Target, the addiction module toxin RelE from Paenibacillus: MYKVEIYEDEYGDSELKDWLRELKRRKNHGIKEARIVLNQIHYCIERIKWEGTYVPGQIAKHIVDDIWELRPDKYRVMFFQVKEGRFILLNHFRKETQKTPPKQIRKAIQLRDDWNKRNH

Starting binder, a nanobody (VHH) of 124 residues: QVQLQESGGGLVQAGGSLRLSCTTSGFTISTAYLSWFRQAPGEEREFVGAIYGDGSYIDYADSVKGRFTISRDNAKNTFYLQMNSLKTEDTAVYYCAKGQLDIIGRTPDDFDYWGQGTQVTVSS

The two are predicted to dock like this:
Amino acid sequence: MYKVEIYEDEYGDSELKDWLRELKRRKNHGIKEARIVLNQIHYCIERIKWEGTYVPGQIAKHIVDDIWELRPDKYRVMFFQVKEGRFILLNHFRKETQKTPPKQIRKAIQLRDDWNKRNH
Amino acid sequence: QVQLQESGGGLVQAGGSLRLSCTTSGFTISTAYLSWFRQAPGEEREFVGAIYGDGSYIDYADSVKGRFTISRDNAKNTFYLQMNSLKTEDTAVYYCAKGQLDIIGRTPDDFDYWGQGTQVTVSS
Repeated sequence: MYKVEIYEDEYGDSELKDWLRELKRRKNHGIKEARIVLNQIHYCIERIKWEGTYVPGQIAKHIVDDIWELRPDKYRVMFFQVKEGRFILLNHFRKETQKTPPKQIRKAIQLRDDWNKRNH
Repeated sequence: QVQLQESGGGLVQAGGSLRLSCTTSGFTISTAYLSWFRQAPGEEREFVGAIYGDGSYIDYADSVKGRFTISRDNAKNTFYLQMNSLKTEDTAVYYCAKGQLDIIGRTPDDFDYWGQGTQVTVSS
């Protein structure tokens, strides 16, 4: 079974963790949309934990190099695979178009490169 | 409902050993990310260690490496903290916790379900 981790910068900060904390707060206050997004994130993570990247395109899609996107509801979560069957989640964005915005791809690459520099 | 309950805390002399148990329900332990934390009076909760329930990933805080061991018995829905070579600095309330979305992490914010805690007191 694959493992999942979330990127943190050198100061321990993570935009993605901040977003997940906000979704949890909204869900705990009864906001249905937050609960739906968290359920979809959970479902997508469970699929890649069991099947890796060998999943339907509605769950995860290859983007470029070793960068993939997880596809929970109307959001996208960029990720890459590291050794020992582990995925590192990087950044998120709301889907506005069919193609992943180049800005989000560049961000994902920057975070992956930073992760690789600090983790062997 | 997801539930976690610690047991096995108590009073022990320095150099001694103690085993804590965390009994779980309401989720599949083999796919879960589970952790032990501890909190001394006036301190923040401190990461002790974590495991994926399938045994594929185990992580320890530097302060406990070589002295503490995390294990599990998935058939009993229970995971354990074996504490050896205990020091007075290990005195704390020990908590077990389940990771949010079962994602790897070391901070309290990475966990959305917690046990009630069990006291461990190490006397000199």

The site spans RelE's N-terminal strand and the neighbouring helices. From the binder's CDR3 loop, Ile104 forms a backbone hydrogen bond with target Val4, Ile103 lies between that strand and target Ile45, and Leu101 rests against the helices. CDR2 covers target Met1 and Lys3, while CDR1 reaches target Lys49 and Trp50. Numbering is sequential along each chain and follows no antibody scheme.

All structures and effects on binding here are computational predictions, and none has been measured experimentally.

## Mutant 1: Ser56Ala

Ser56Ala removes the hydroxyl from a CDR2 residue that only grazes target Met1 and Lys3. The mutant ranks far lower than the starting design. It has no reliably modelled binding pose, and serine's faint contacts do not explain so large a loss.

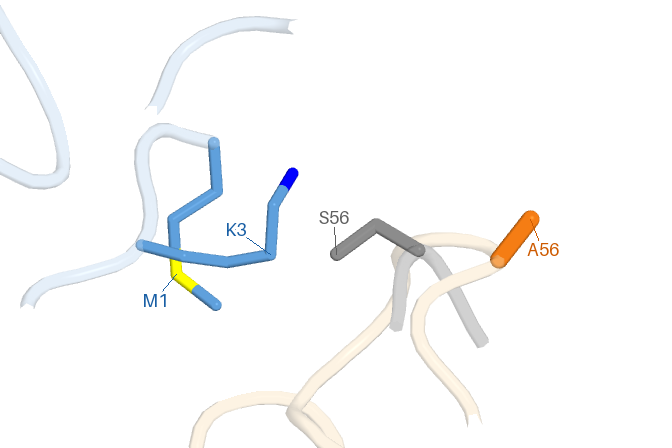
Ser56Ala laid onto the earlier pose near target Met1 and Lys3, with the old side chain gray, the new one orange and target residues blue. Here and below, any dashes link polar atoms that lie close in one sampled model; the text goes by what most predictions agree on, which may be fewer bonds.

## Mutant 2: Ser56Tyr

Ser56Tyr puts a large aromatic ring at the same spot beside target Met1 and Lys3. This is predicted to be very harmful, and the binder again cannot be placed with confidence. Since both a smaller and a larger residue fare badly, the loop may need serine's combination of small size and polarity.

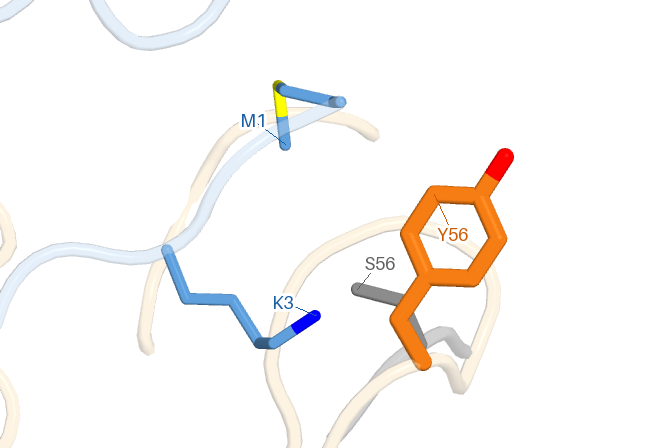
Ser56Tyr overlaid on the earlier pose, with target Met1 and Lys3.

## Mutant 3: Leu101Tyr

Leu101Tyr enlarges a CDR3 side chain that lies against target Leu20, His42 and Ile45. The mutation is predicted to be harmless but brings no gain, so the starting design stays. Tyrosine contacts target Leu38 and His42, and binder Asp102 gains a salt bridge to target Lys49. The new contacts may roughly compensate for those lost.

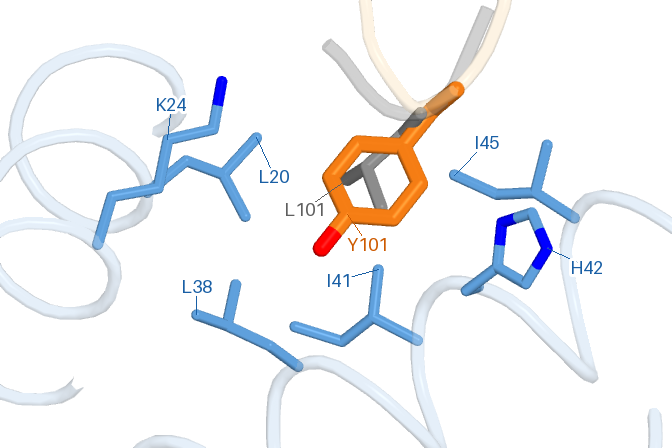
Leu101Tyr among target Leu20, Lys24, Leu38, Ile41, His42 and Ile45.

## Mutant 4: Leu101Asp and Asp102Asn

Leu101Asp puts a charge in place of the same leucine, while Asp102Asn neutralizes an acid close to target Glu46. The pair is a large predicted loss, with no dependable pose. Burying a carboxylate against a largely hydrophobic patch probably costs more than any relief of repulsion returns, though the two effects are not separated.

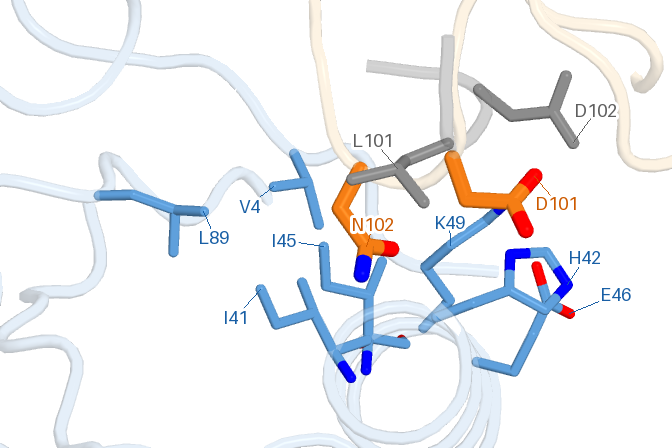
Leu101Asp and Asp102Asn on the earlier pose, with target Val4, Ile41, His42, Ile45, Glu46, Lys49 and Leu89.

## Mutant 5: Tyr52Asp

Tyr52Asp replaces a CDR2 ring resting on target Lys3 with a short acid. It is predicted to destabilize the complex severely, leaving the pose uncertain. An acid near lysine looks attractive, but lysine also has a long hydrocarbon stem, which the ring probably covers in a way aspartate cannot.

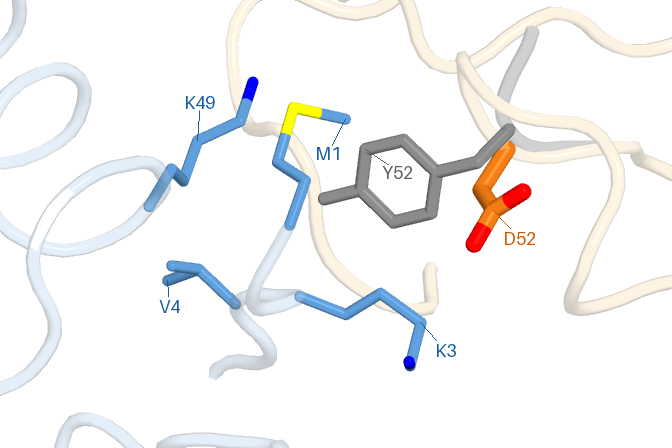
Tyr52Asp superimposed on the earlier pose, with target Met1, Lys3, Val4 and Lys49.

## Mutant 6: Tyr57Phe

Tyr57Phe takes only the hydroxyl from another CDR2 tyrosine that leans on target Lys3. The mutant ranks far lower and yields no trustworthy pose. Phenylalanine retains the ring, so the hydroxyl seems to matter, although the modelled contacts do not show why.

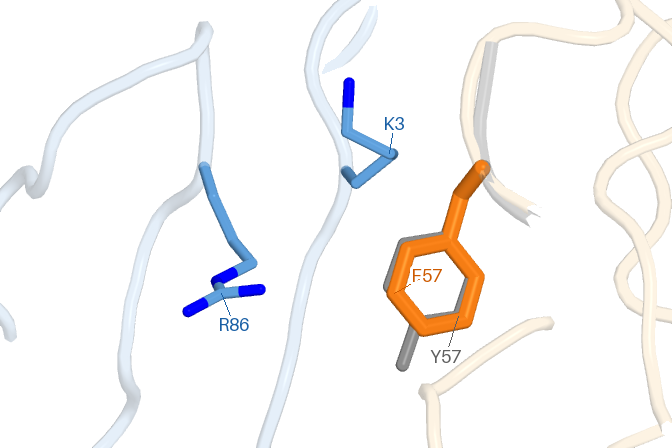
Tyr57Phe on the earlier pose, beside target Lys3 and Arg86.

## Mutant 7: Ile104Glu

Ile104Glu alters the residue that pairs with the backbone of target Val4 and packs against Glu5. A large predicted loss follows, with no convincing placement of the binder. Glutamate could still make the backbone bond, but its charge would probably be repelled by target Glu5 and unsettle the pairing.

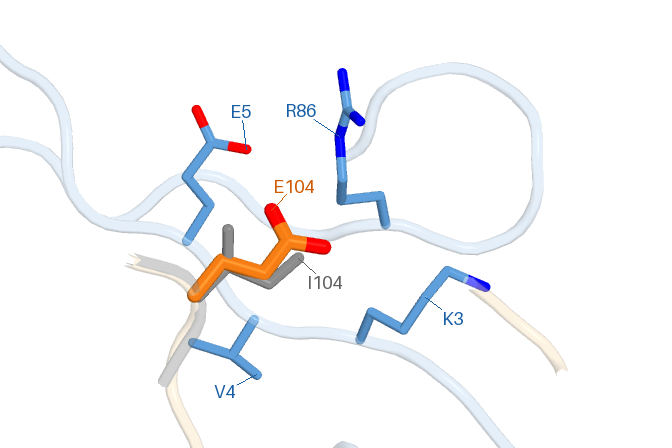
Ile104Glu laid onto the earlier pose, with target Lys3, Val4, Glu5 and Arg86.

## Mutant 8: Gln100Glu

Gln100Glu adds a negative charge to a CDR3 residue that brushes target Leu20, Lys24 and Leu38. The modelled interface improves greatly, and this becomes the best design so far.

Glu100 packs against target Lys27 and forms a salt bridge with it. Elsewhere, binder Tyr52 reaches target Lys49, binder Asp102 hydrogen-bonds to target His42, and binder Leu101 trades target Ile45 for Ile41. Engaging Lys27 may help seat the whole loop, so the gain need not come from charge alone.

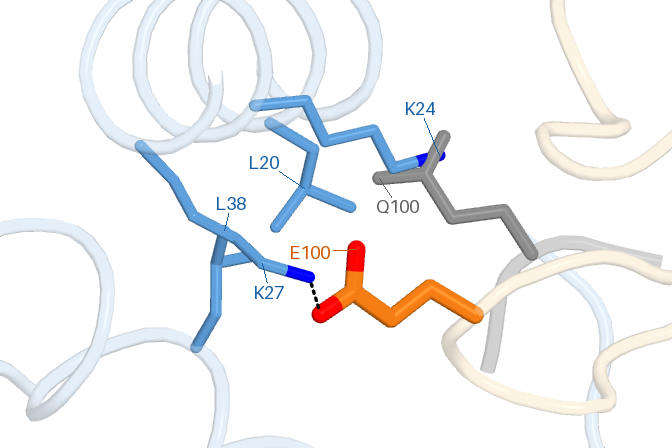
Gln100Glu with target Leu20, Lys24, Lys27 and Leu38.

## Mutant 9: Ile29Phe and Thr31Ser

Ile29Phe and Thr31Ser change CDR1 in the design carrying Glu100. Ile29 has no consistent contact with the target, while Thr31 touches target Trp50 and makes a backbone hydrogen bond to Lys49. The pair is predicted to be helpful, and both mutations are carried forward.

Ser31 keeps those contacts and adds a hydrogen bond to target Glu46, while Phe29 remains without a steady partner on the target. The new bond could explain the gain, but so could better internal support of the loop by phenylalanine.

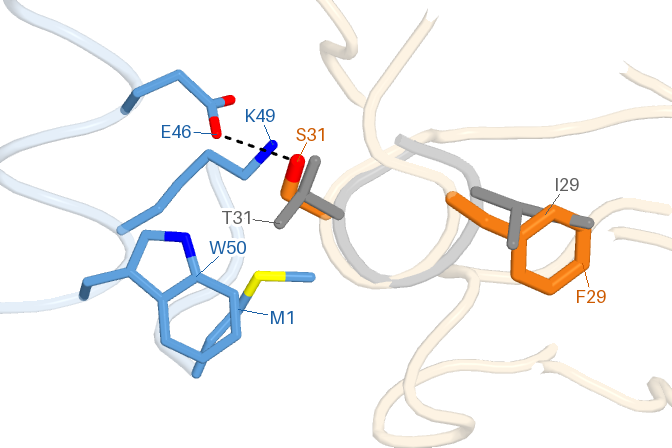
Ile29Phe and Thr31Ser with target Met1, Glu46, Lys49 and Trp50.

## Mutant 10: Asp54Ile and Leu101Asn

Asp54Ile makes a CDR2 residue on target Met1 hydrophobic, and Leu101Asn puts a polar amide where leucine meets target Leu20, Ile41 and His42. Together they rank far lower than the best design so far, and no reliable pose emerges. Lost hydrophobic packing at binder position 101 is a plausible cause, but removing the aspartate may matter as much.

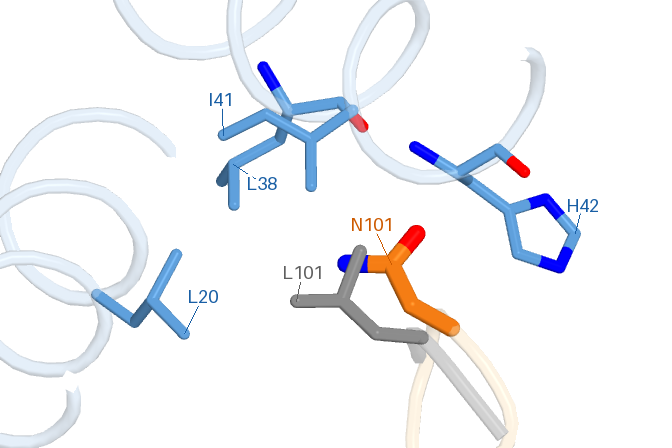
Leu101Asn overlaid on the earlier pose, with target Leu20, Leu38, Ile41 and His42.

## Mutant 11: Tyr52Gly and Leu101Phe

Tyr52Gly deletes a side chain that now touches target Met1, Lys3 and Lys49, and Leu101Phe enlarges the one on target Leu20, Ile41 and His42. The modelled interface deteriorates sharply.

Gly52 makes no lasting contact, whereas Phe101 packs against target Leu38, Ile41, His42 and Ile45. CDR3 gains polar contacts with target His42 and Lys49, but binder Glu100 no longer packs against Lys27, and binder Ser31 and Ser56 lose their hydrogen bonds to target Glu46 and Lys3. Because position 101 tolerates tyrosine in the starting design, the missing Tyr52 ring is the likelier cause.

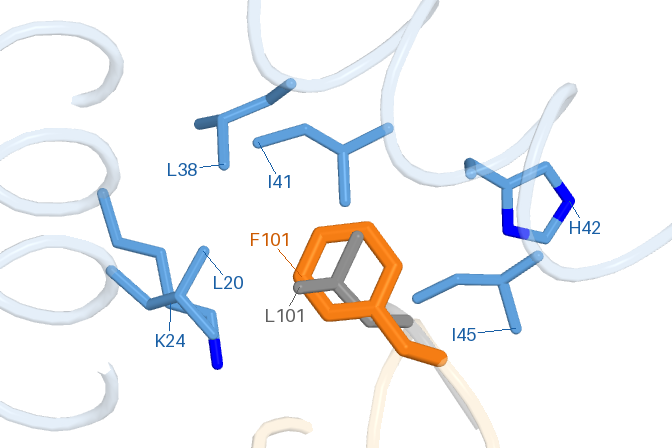
Leu101Phe among target Leu20, Lys24, Leu38, Ile41, His42 and Ile45.

## Mutant 12: Asp54Thr and Asp112Glu

Asp54Thr replaces the acid against target Met1, and Asp112Glu lengthens a CDR3 acid that forms a salt bridge with target Lys24. The result is a predicted loss. Glu112 preserves the bridge and Thr54 touches target Met1 and Trp50, but binder Ser56 loses its backbone hydrogen bond to target Lys3. This suggests a disturbed CDR2, without ruling out a cost from Glu112.

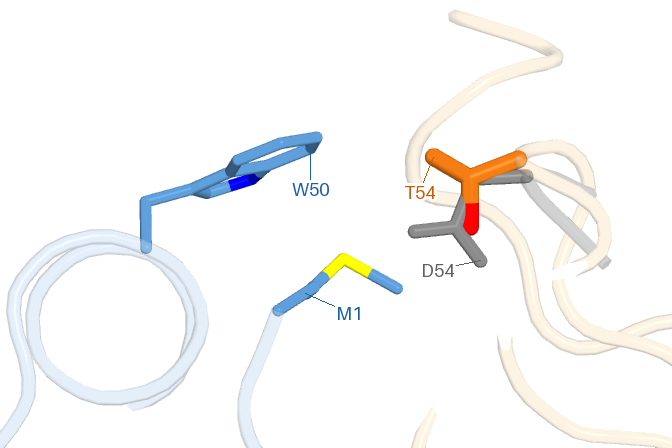
Asp54Thr beside target Met1 and Trp50.

## Mutant 13: Ser31Glu and Glu100Tyr

Ser31Glu replaces the serine bonded to target Glu46 and Lys49, while Glu100Tyr removes the acid paired with target Lys27. The combination is predicted to be harmful.

Glu31 still touches target Trp50 but loses the hydrogen bonds and sits near the like charge of Glu46. Tyr100 leaves target Lys27 for Lys24, and binder Asp112 loses its hold on that lysine. Repulsion in CDR1 and lost salt bridges in CDR3 may both contribute.

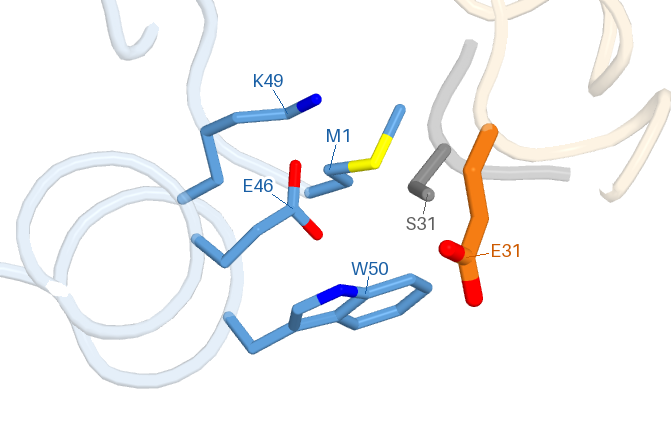
Ser31Glu with target Met1, Glu46, Lys49 and Trp50.

## Mutant 14: Asp54Glu

Asp54Glu keeps the charge next to target Met1 and lengthens the side chain by one methylene. It is predicted to destabilize the complex greatly, and the binder's placement becomes uncertain. Charge alone is apparently not enough here: aspartate's short reach may suit the shape of CDR2, which would also fit the losses in the mutants carrying isoleucine or threonine.

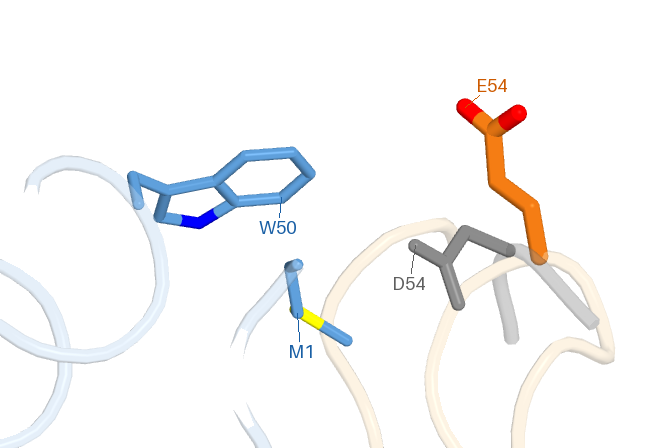
Asp54Glu on the earlier pose, next to target Met1 and Trp50.

## Mutant 15: Thr107Arg

Thr107Arg places a long, positive side chain at a CDR3 position with no regular target contact. The mutant ranks higher and becomes the best design so far.

Arg107 forms a salt bridge with target Glu8, which seems to outweigh its closeness to the positive Lys17. In CDR2, Tyr52 gains a hydrogen bond to the backbone of target Tyr2, and Ser56 swaps its bond with target Lys3 for one to the backbone of Met1. These adjustments may also help.

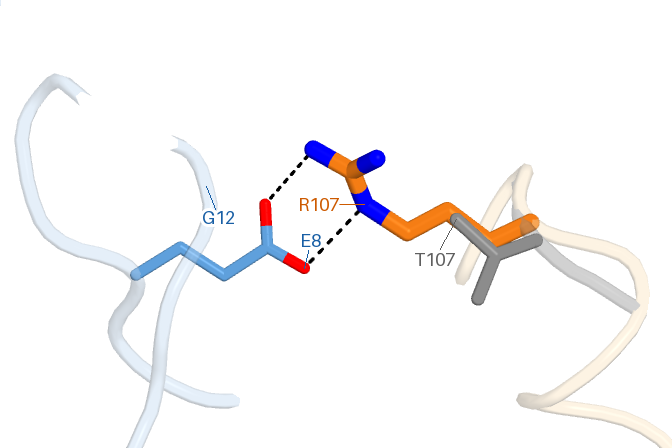
Thr107Arg with target Glu8 and Gly12.

## Mutant 16: Glu100Gln

Glu100Gln restores the neutral amide in the design carrying Arg107, replacing the acid that bridges to target Lys27. The ranking is essentially unchanged, and Glu100 is retained. Gln100 now hydrogen-bonds to Lys27, which it does not do in the starting design. In this setting a polar contact with that lysine appears sufficient, a reminder that a mutation's value depends on the rest of the binder.

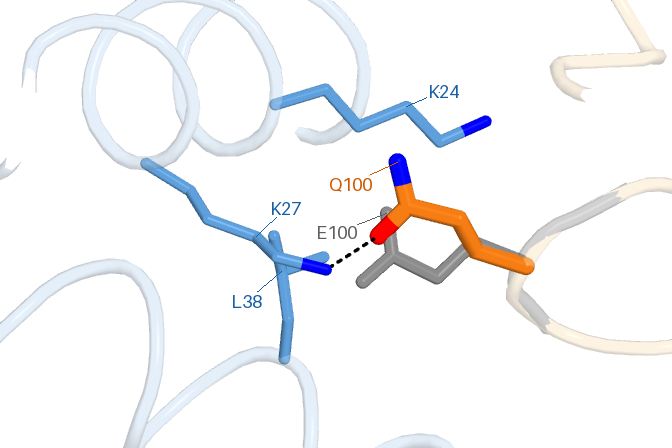
Glu100Gln with target Lys24, Lys27 and Leu38.

## What the predictions favor

The best design overall is mutant 15, which carries Ile29Phe, Thr31Ser, Gln100Glu and Thr107Arg. It ranks far higher than the start and has a confidently modelled interface.

Its sequence: QVQLQESGGGLVQAGGSLRLSCTTSGFTFSSAYLSWFRQAPGEEREFVGAIYGDGSYIDYADSVKGRFTISRDNAKNTFYLQMNSLKTEDTAVYYCAKGELDIIGRRPDDFDYWGQGTQVTVSS

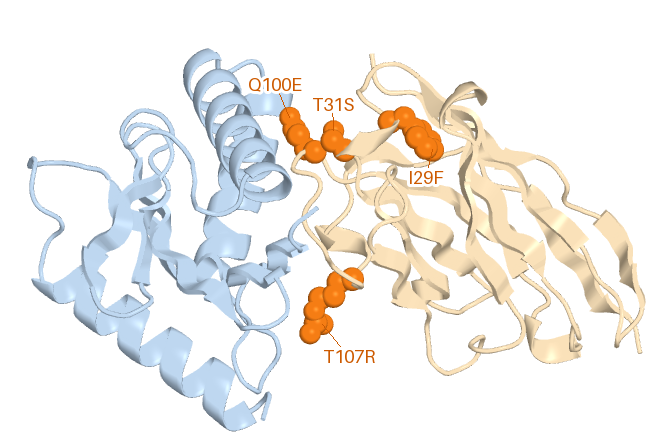
The whole final complex, with the target pale blue, the binder pale orange and side chains that differ from the start as orange spheres.

The predictions favor a hydrophobic CDR3 centre, with Ile103 and Ile104 along the target's N-terminal strand and leucine at 101 against the helices, where tyrosine is also tolerated. Around it they favor complementary polar residues: glutamate or, in the final setting, glutamine at 100 for target Lys27, and arginine at 107 for target Glu8. Binder Asp109, Asp110 and Asp112 pair with target Arg21, Lys17 and Lys24, respectively, though none is varied alone. In CDR1, Ser31 facing target Glu46 is favored together with Phe29.

CDR2 looks least forgiving. The models prefer Tyr52, Asp54, Ser56 and Tyr57 around target Met1 and Lys3, and even conservative changes at 54, 56 and 57 bring large predicted losses. They also argue against removing the ring at 52 or placing an acid at 104 beside target Glu5. On the weaker evidence of paired mutations, they disfavor an acid at 31 and short polar side chains at 101.